# Tuning a nanobody against a bacterial SinR family protein

Target, a SinR family protein: MGALLITYDLNKPGQNYEALYDKIKGLGSSWWHYLDSTWIVDTHLSPADTREQLRTVLDASDSLLILNITNDASDGWLEQDAWNWIKEHV

Starting nanobody: EVQLVESGGGVVQPGGSLRLSCAASGFTISSYNMYWYRQAAGIERELIAYILRDGSLIYVDSVKGRFTISRDNSENTMYLQMNSLRAEDTGLYYCARNNKISPSHRGHNTHEYHWGQGTLVTVSS

Co-folded model of the target and the binder:
Amino acid sequence: MGALLITYDLNKPGQNYEALYDKIKGLGSSWWHYLDSTWIVDTHLSPADTREQLRTVLDASDSLLILNITNDASDGWLEQDAWNWIKEHV
Amino acid sequence: EVQLVESGGGVVQPGGSLRLSCAASGFTISSYNMYWYRQAAGIERELIAYILRDGSLIYVDSVKGRFTISRDNSENTMYLQMNSLRAEDTGLYYCARNNKISPSHRGHNTHEYHWGQGTLVTVSS
């Protein structure tokens, strides 16, 4: 089990993002979304497998980055519930 | 009442095949993500394959090309076809369902699973 950071730029304003969100939520056992374009998921998937799953809900104009952040240090300005999840899952 | 009942496990020689079934009751399998896990002795359960409610099929590297997950919505049953079996595939195989996906898109959520009792697969020469 590991943690993947998923971040994107979507270039089609007004698009229905529900399919993207539902897909991300289903990729692992737990998900985190406290920044507009950035999720963290607790999953067994590799970044490559995750990219393949997201292909069906993104288009060619979108940008996508997936990083394995398992056990990585972190810092920043987030609400406490966001940090509590990161402490437990990353 | 939600129930998941695995069947189809048994003893098979290396290179052989088995087909596992996961019969579901108390819910419609196409409305949930469904999972296959396995557990070798002394090891935590490992995810091996799953089918998302949108029909997407996901496999971990160790089983890609050898295992195929499918579901039959009319029989409310998920299957795992296991080919080219190896000694390291020996273990107790579980199916699982996640809880309903949260409608909220902000914050965080941890899925809870409903588990079957498991079916034993032994690959021995």

The site centered on target residues Y21 to D36, running from a helix through an aromatic strand (S29 to H33) into a loop. The binder's CDR3 paired with that strand, while CDR2 met the helix and target L45 and Q53. Numbering is sequential along each chain.

All structures and binding effects here were computed, and none was tested experimentally. Each variant was built on the incumbent, the best design up to that point, and every swap was in the binder.

## 1. K100->D + S102->D

In CDR3, K100 had no stable partner, and S102 hydrogen-bonded through its backbone to target K25. Computed against the starting design, the pair was positive for binding and became the incumbent.

D102 kept that bond, and D100 made no lasting contact. Extra negative charge near target K25 may have helped, but the contacts did not explain the gain.

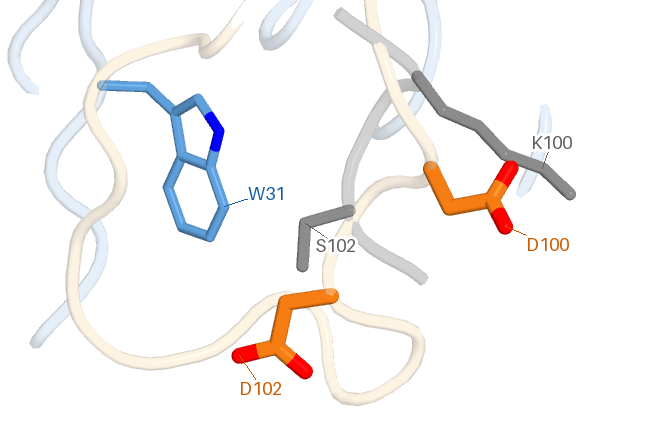
K100->D + S102->D near target W31, with old side chains gray, new ones orange and target residues blue. Throughout, dashed lines are the polar contacts of just the one model drawn; only those that persist from model to model count as bonds in the text.

## 2. H105->P + T110->K

Binder H105 touched target E18, Y21, K25 and H33, while T110 hydrogen-bonded to target S30. My read on the prediction: probably a loss in affinity, so the incumbent stayed.

P105 only grazed target H33, K110 found no steady partner, and binder R106 lost its bond to the H33 backbone. Both swaps removed contacts, so either could have been responsible.

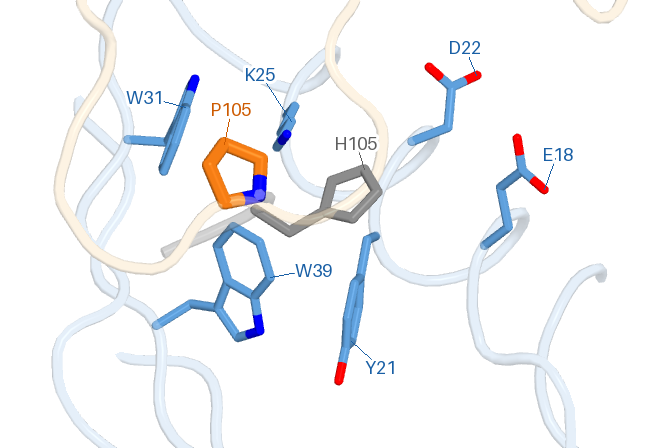
H105->P among target E18, Y21, K25, W31 and W39.

## 3. G107->R + T110->Y

Binder G107 shared a backbone hydrogen bond with target H33, and T110 sat against target S30. With these swaps in the binder, predicted affinity fell, and both were dropped.

R107 reached target Y34 and W85 and formed a salt bridge with D81, while Y110 engaged target S29 and S30. However, binder positions 106 and 107 lost their bonds to the target backbone, which may have outweighed the additions.

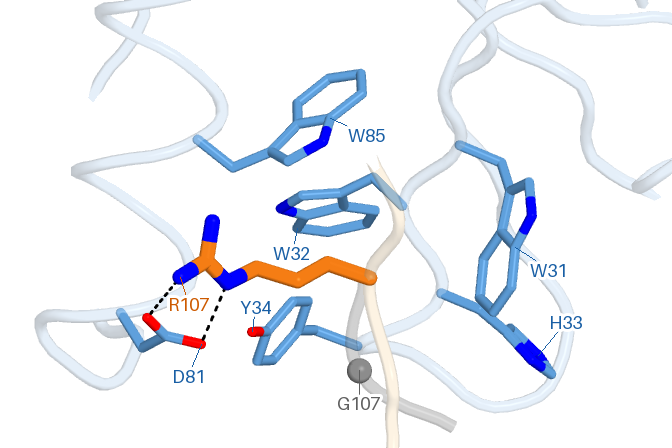
G107->R beside target H33, Y34, D81 and W85.

## 4. N109->V + H111->P

Binder N109 bonded through its backbone to target S30 and W31, and H111 bonded to target K25, G28 and S29. Computed against the incumbent, the outcome was positive for binding, and both swaps were carried forward.

V109 preserved the backbone bonds and the packing against target W31, while P111 only brushed the strand. Binder H105 traded target E18 and K25 for W39 and another bond to H33. Valine suits extended backbones and proline restricts motion, so the pair may have steadied the loop.

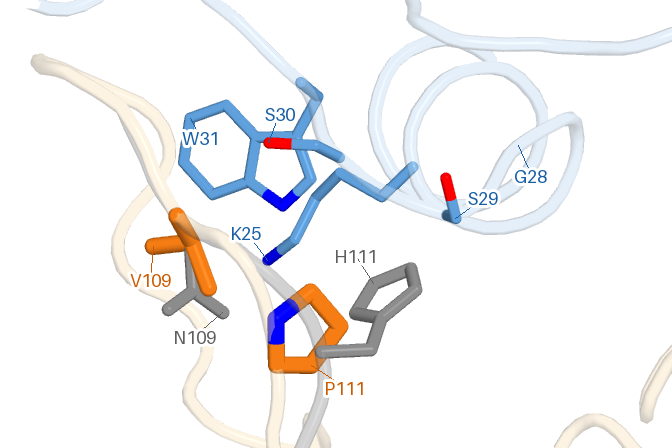
N109->V + H111->P along target K25 and G28 to W31.

## 5. R106->L + V109->T

Binder R106 lay against target H33 and formed a salt bridge with D36, while V109 paired with the strand. I read this prediction as probably a large loss in affinity, and neither swap was kept.

L106 and T109 made only glancing contacts, and binder H105 and H108 came away from target W39 and W32, respectively. Leucine cannot replace a salt bridge, and threonine put a hydroxyl where a methyl had been. Either might have unsettled the loop.

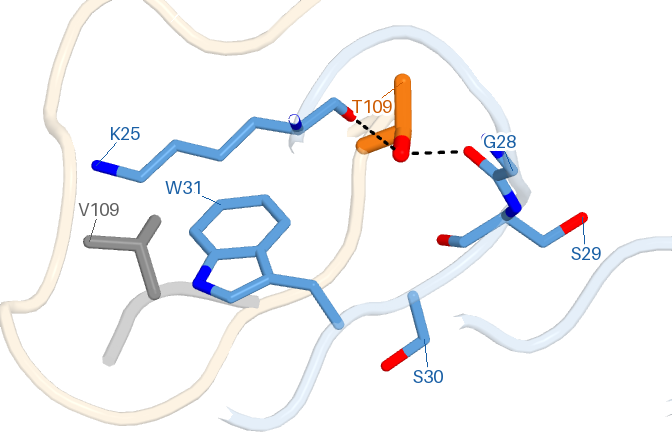
V109->T near target S29, S30 and W31, with the old binder laid onto the new pose.

## 6. Y50->L + T110->S

Y50 in CDR2 hydrogen-bonded to target T43 and the L27 backbone and rested on L27 and L45. Binder T110 both bonded to and leaned on target S30. Once the pair went in, modeled affinity fell sharply, leaving the incumbent in place.

L50 merely skimmed target G26, and S110 kept its hydrogen bond without the packing. Losing tyrosine's reach and hydroxyl looked like the larger cost, though it was not tested alone.

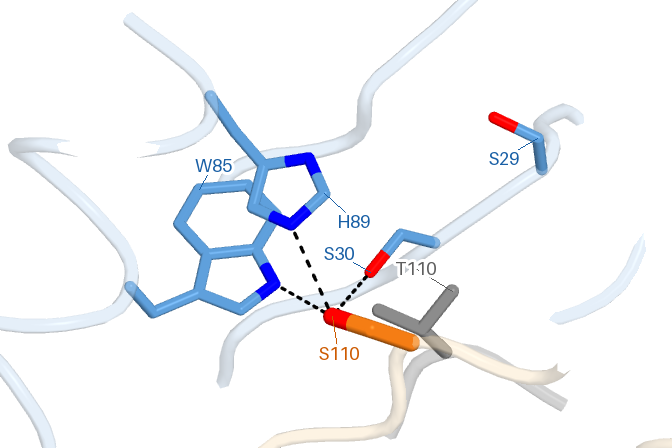
T110->S with target S29, S30, W85 and H89.

## 7. S56->W + P103->A

S56 in CDR2 hydrogen-bonded to target K23 and Q53, while P103 in CDR3 scarcely reached target K25. Against the incumbent, the computed outcome was strongly negative for binding, and the pair was discarded.

The variant could not be placed reliably on the target, so its contacts were unknown. Tryptophan may have crowded a small polar site, or alanine may have loosened CDR3.

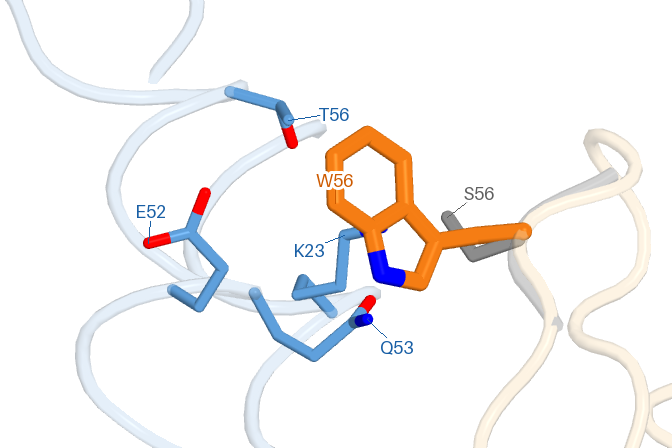
S56->W near target K23, E52, Q53 and T56, with the variant laid onto the earlier design's pose.

## 8. D100->K + Y113->Q

In the incumbent, D100 now hydrogen-bonded to target W31, and Y113 lightly touched target G28 and S29. My read from the model: probably a large drop in affinity, so neither swap stayed.

Neither new side chain held a contact, and binder H105 and R106 lost their packing against target W39 and H33. Lysine cannot accept a hydrogen bond as aspartate does and might have been repelled by target K25, although the missing tyrosine could also have mattered.

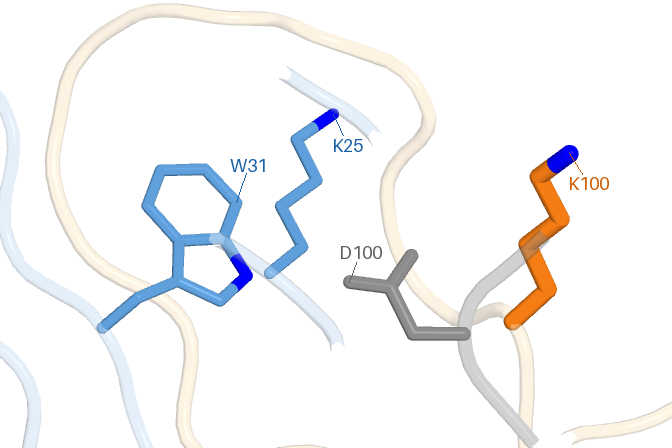
D100->K near target K25 and W31.

## 9. D102->S

Binder D102 contacted target K25 only through its backbone. With serine restored, predicted affinity rose, and this variant became the incumbent.

S102 made the same bond, so the contacts offered no explanation. The result did suggest that D100 had driven the gain in variant 1, though the surrounding loop had changed since then.

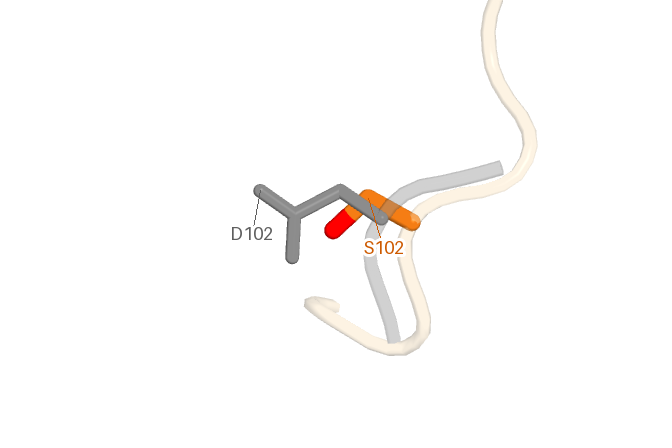
D102->S, with no target residue close enough to be drawn.

## 10. V109->N

Binder V109 rested on target W31 and made backbone bonds to S30 and W31. Computed against the incumbent, this reversal was negative for binding, so valine stayed.

N109 added hydrogen bonds along the strand, but binder T110 lost target S30 and H108 lost target W32. Asparagine may have competed with its neighbor for S30. This single swap supported valine in its own right, despite the extra bonds asparagine offered.

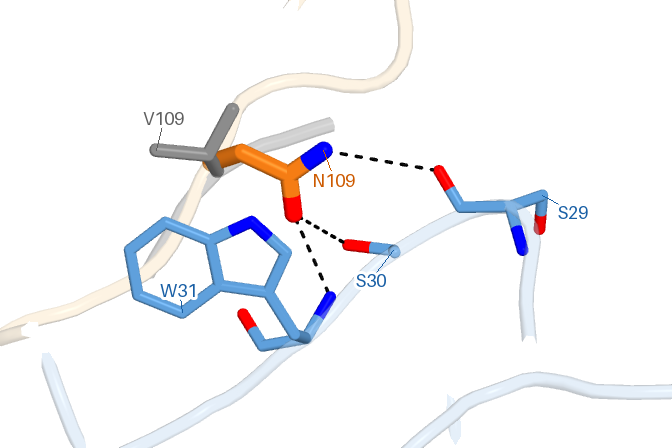
V109->N against target S29, S30 and W31.

## 11. H108->K + P111->T

Binder H108 nestled among target W32, Y34 and W85, while P111 sat at the edge of target S29 and S30. I took the prediction as probably a major loss in affinity, and the incumbent stood.

K108 kept target Y34 and W85 but lost W32, and T111 bonded to the target S29 backbone. In CDR2, Y50 lost its packing and R53 its salt bridge to target D22. A flat ring may fit that aromatic cluster better than lysine, but removing proline confounded the comparison.

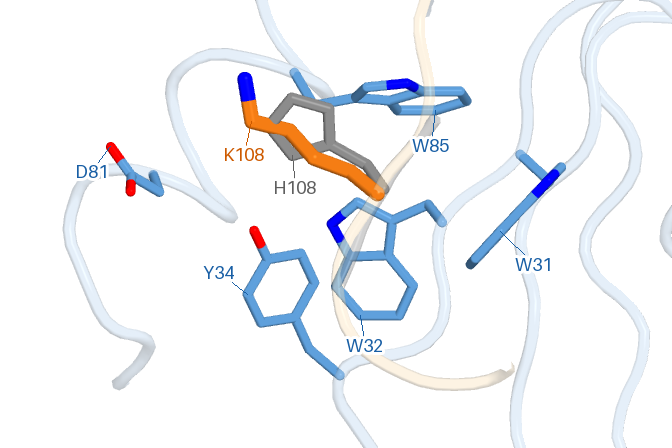
H108->K among target W32, Y34, D81 and W85.

## 12. S102->E + P111->Y

Binder S102 made its backbone bond to target K25, and P111 had little direct contact. When these swaps went in, expected affinity fell steeply, and both were set aside.

E102 retained the bond, and Y111 engaged target K25, S29 and W31. Elsewhere, binder Y50, H105 and R106 lost packing against target L45, W39 and H33. The bulky tyrosine may have shifted the loop, and an acid at 102 had already compared poorly with serine.

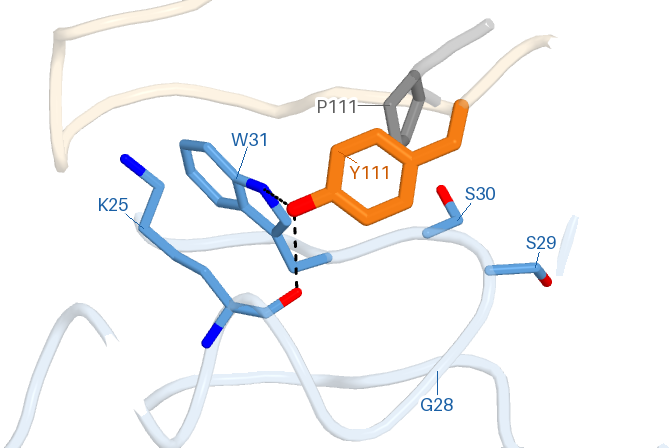
P111->Y beside target K25, S29 and W31.

## 13. P103->Y + H105->R

Binder P103 grazed target K25, while H105 lay against target Y21 and W39 and made a backbone bond to H33. The computed comparison with the incumbent was heavily negative for binding, so the pair went no further.

The pose shifted. Y103 took over strand bonds to target W31 and H33 and reached the patch around W85, while R105 formed a salt bridge with target D36. Binder S104, R106 and T110 lost contacts, suggesting that the new interactions displaced a better arrangement.

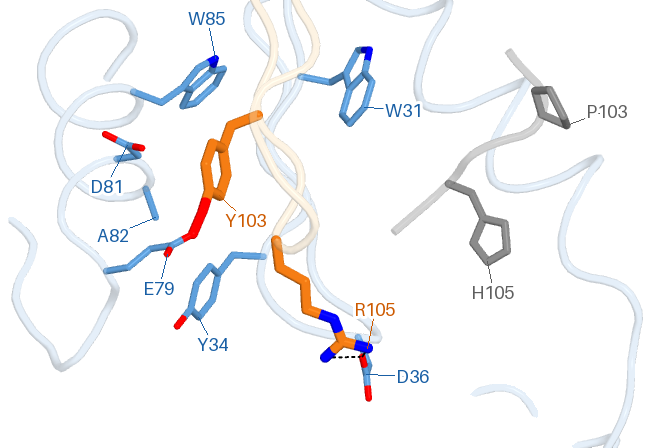
P103->Y + H105->R near target W31, Y34, D36 and W85, with the old binder laid onto the new pose.

## 14. H105->P

Binder H105, which touched target Y21, W39 and H33, was changed alone here. My read on the modeled swap: probably a large loss in affinity, so histidine remained.

P105 kept target Y21 and the H33 bond but lost W39. Binder R106 left target H33 and D36 for a salt bridge with E79. Proline probably lacked the reach for W39 and may have redirected its neighbor.

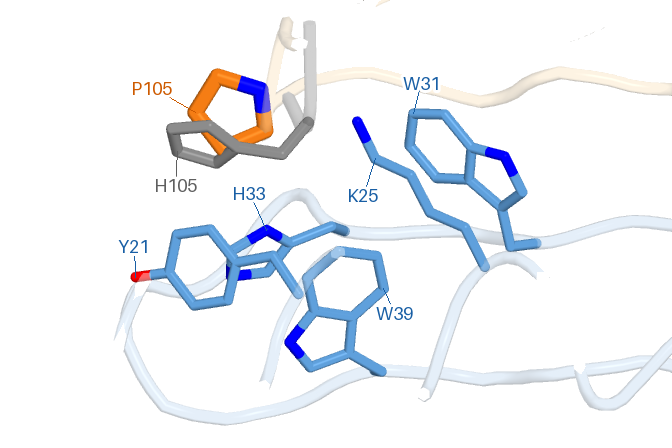
H105->P with target Y21, H33 and W39.

## 15. G107->L

Binder G107 paired backbone to backbone with target H33. With leucine in its place, predicted affinity fell a long way, and glycine was retained.

L107 leaned on target Y34 and W85, but the H33 bond disappeared, as did some packing by binder H105, R106 and H108. Arginine had made a similar trade in variant 3. Close strand pairing here probably depended on glycine's small size or backbone freedom.

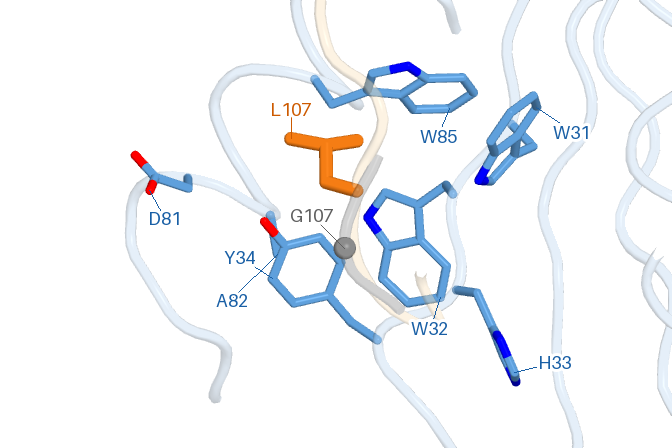
G107->L near target W32, H33, Y34 and W85.

## 16. D54->A + G107->I

D54 in CDR2 formed a salt bridge with target K23, and binder G107 held the target H33 backbone. Computed against the incumbent, the result was strongly negative for binding, and both swaps were rejected.

No dependable binding arrangement emerged. Alanine removed a complementary charge, and branched isoleucine may have obstructed strand pairing, but their contributions could not be separated.

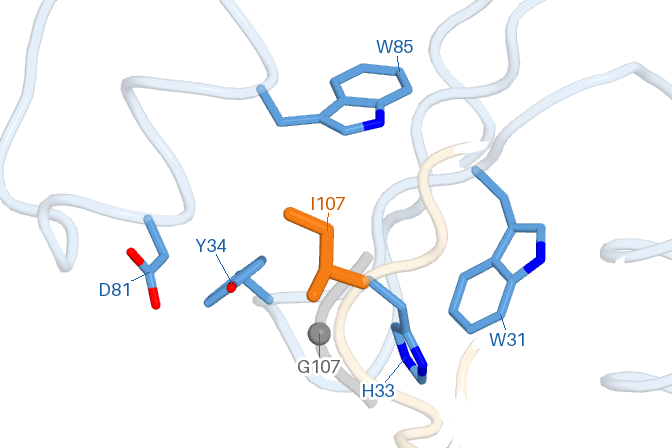
G107->I with target W31, H33, Y34 and W85.

## 17. S102->P + R106->E

Binder S102 bonded to target K25, and R106 contacted target H33 and D36. My reading of the prediction: probably a large loss in affinity, leaving the incumbent unchanged.

P102 lost the backbone bond, E106 only brushed target W31 and H33, and binder H105 left target W39. Proline may have disrupted a backbone interaction that serine, aspartate and glutamate all allowed, while E106 was probably repelled by target D36.

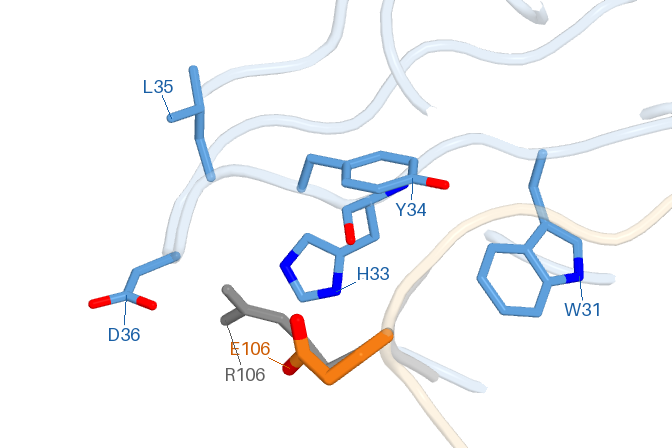
R106->E near target W31, H33, Y34 and D36.

## The best design and what the target favored

Variant 9 was the overall best: EVQLVESGGGVVQPGGSLRLSCAASGFTISSYNMYWYRQAAGIERELIAYILRDGSLIYVDSVKGRFTISRDNSENTMYLQMNSLRAEDTGLYYCARNNDISPSHRGHVTPEYHWGQGTLVTVSS

It carried K100->D + N109->V + H111->P and was predicted to bind far better than the start, with a confidently modeled interface.

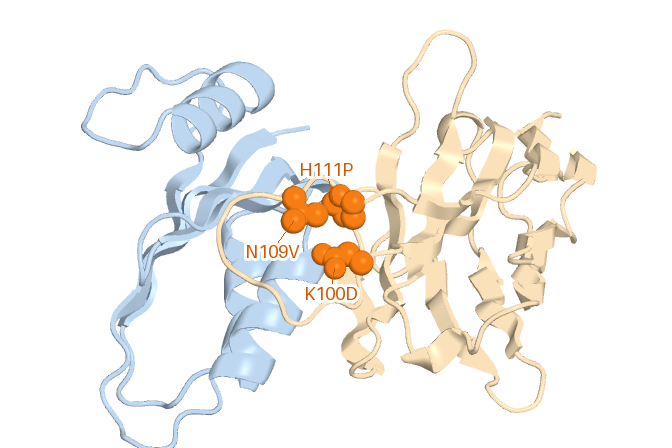
The whole final complex, with the target pale blue, the binder pale orange and side chains that differ from the start as orange spheres.

The predictions favored a CDR3 paired closely with the target strand, using glycine at 107 opposite target H33 and valine at 109 against target W31. Single swaps also supported histidine at 105, against target Y21 and W39, and serine over aspartate at 102.

Evidence from paired swaps was less direct. It favored a positive side chain at 106 for target D36, a ring at 108 for target W32, Y34 and W85, and threonine at 110 for target S30, with binder D100 and P111 perhaps shaping the loop. In CDR2, the preferred design kept aromatic Y50, small polar S56, and the charges of R53 and D54 facing target D22 and K23.

The predictions argued against bulk at binder position 107, proline at 105 and, less directly, removing the charge at 106. Above all, they disfavored swaps that added local contacts while costing the loop its strand pairing or its packing against the target's aromatic residues.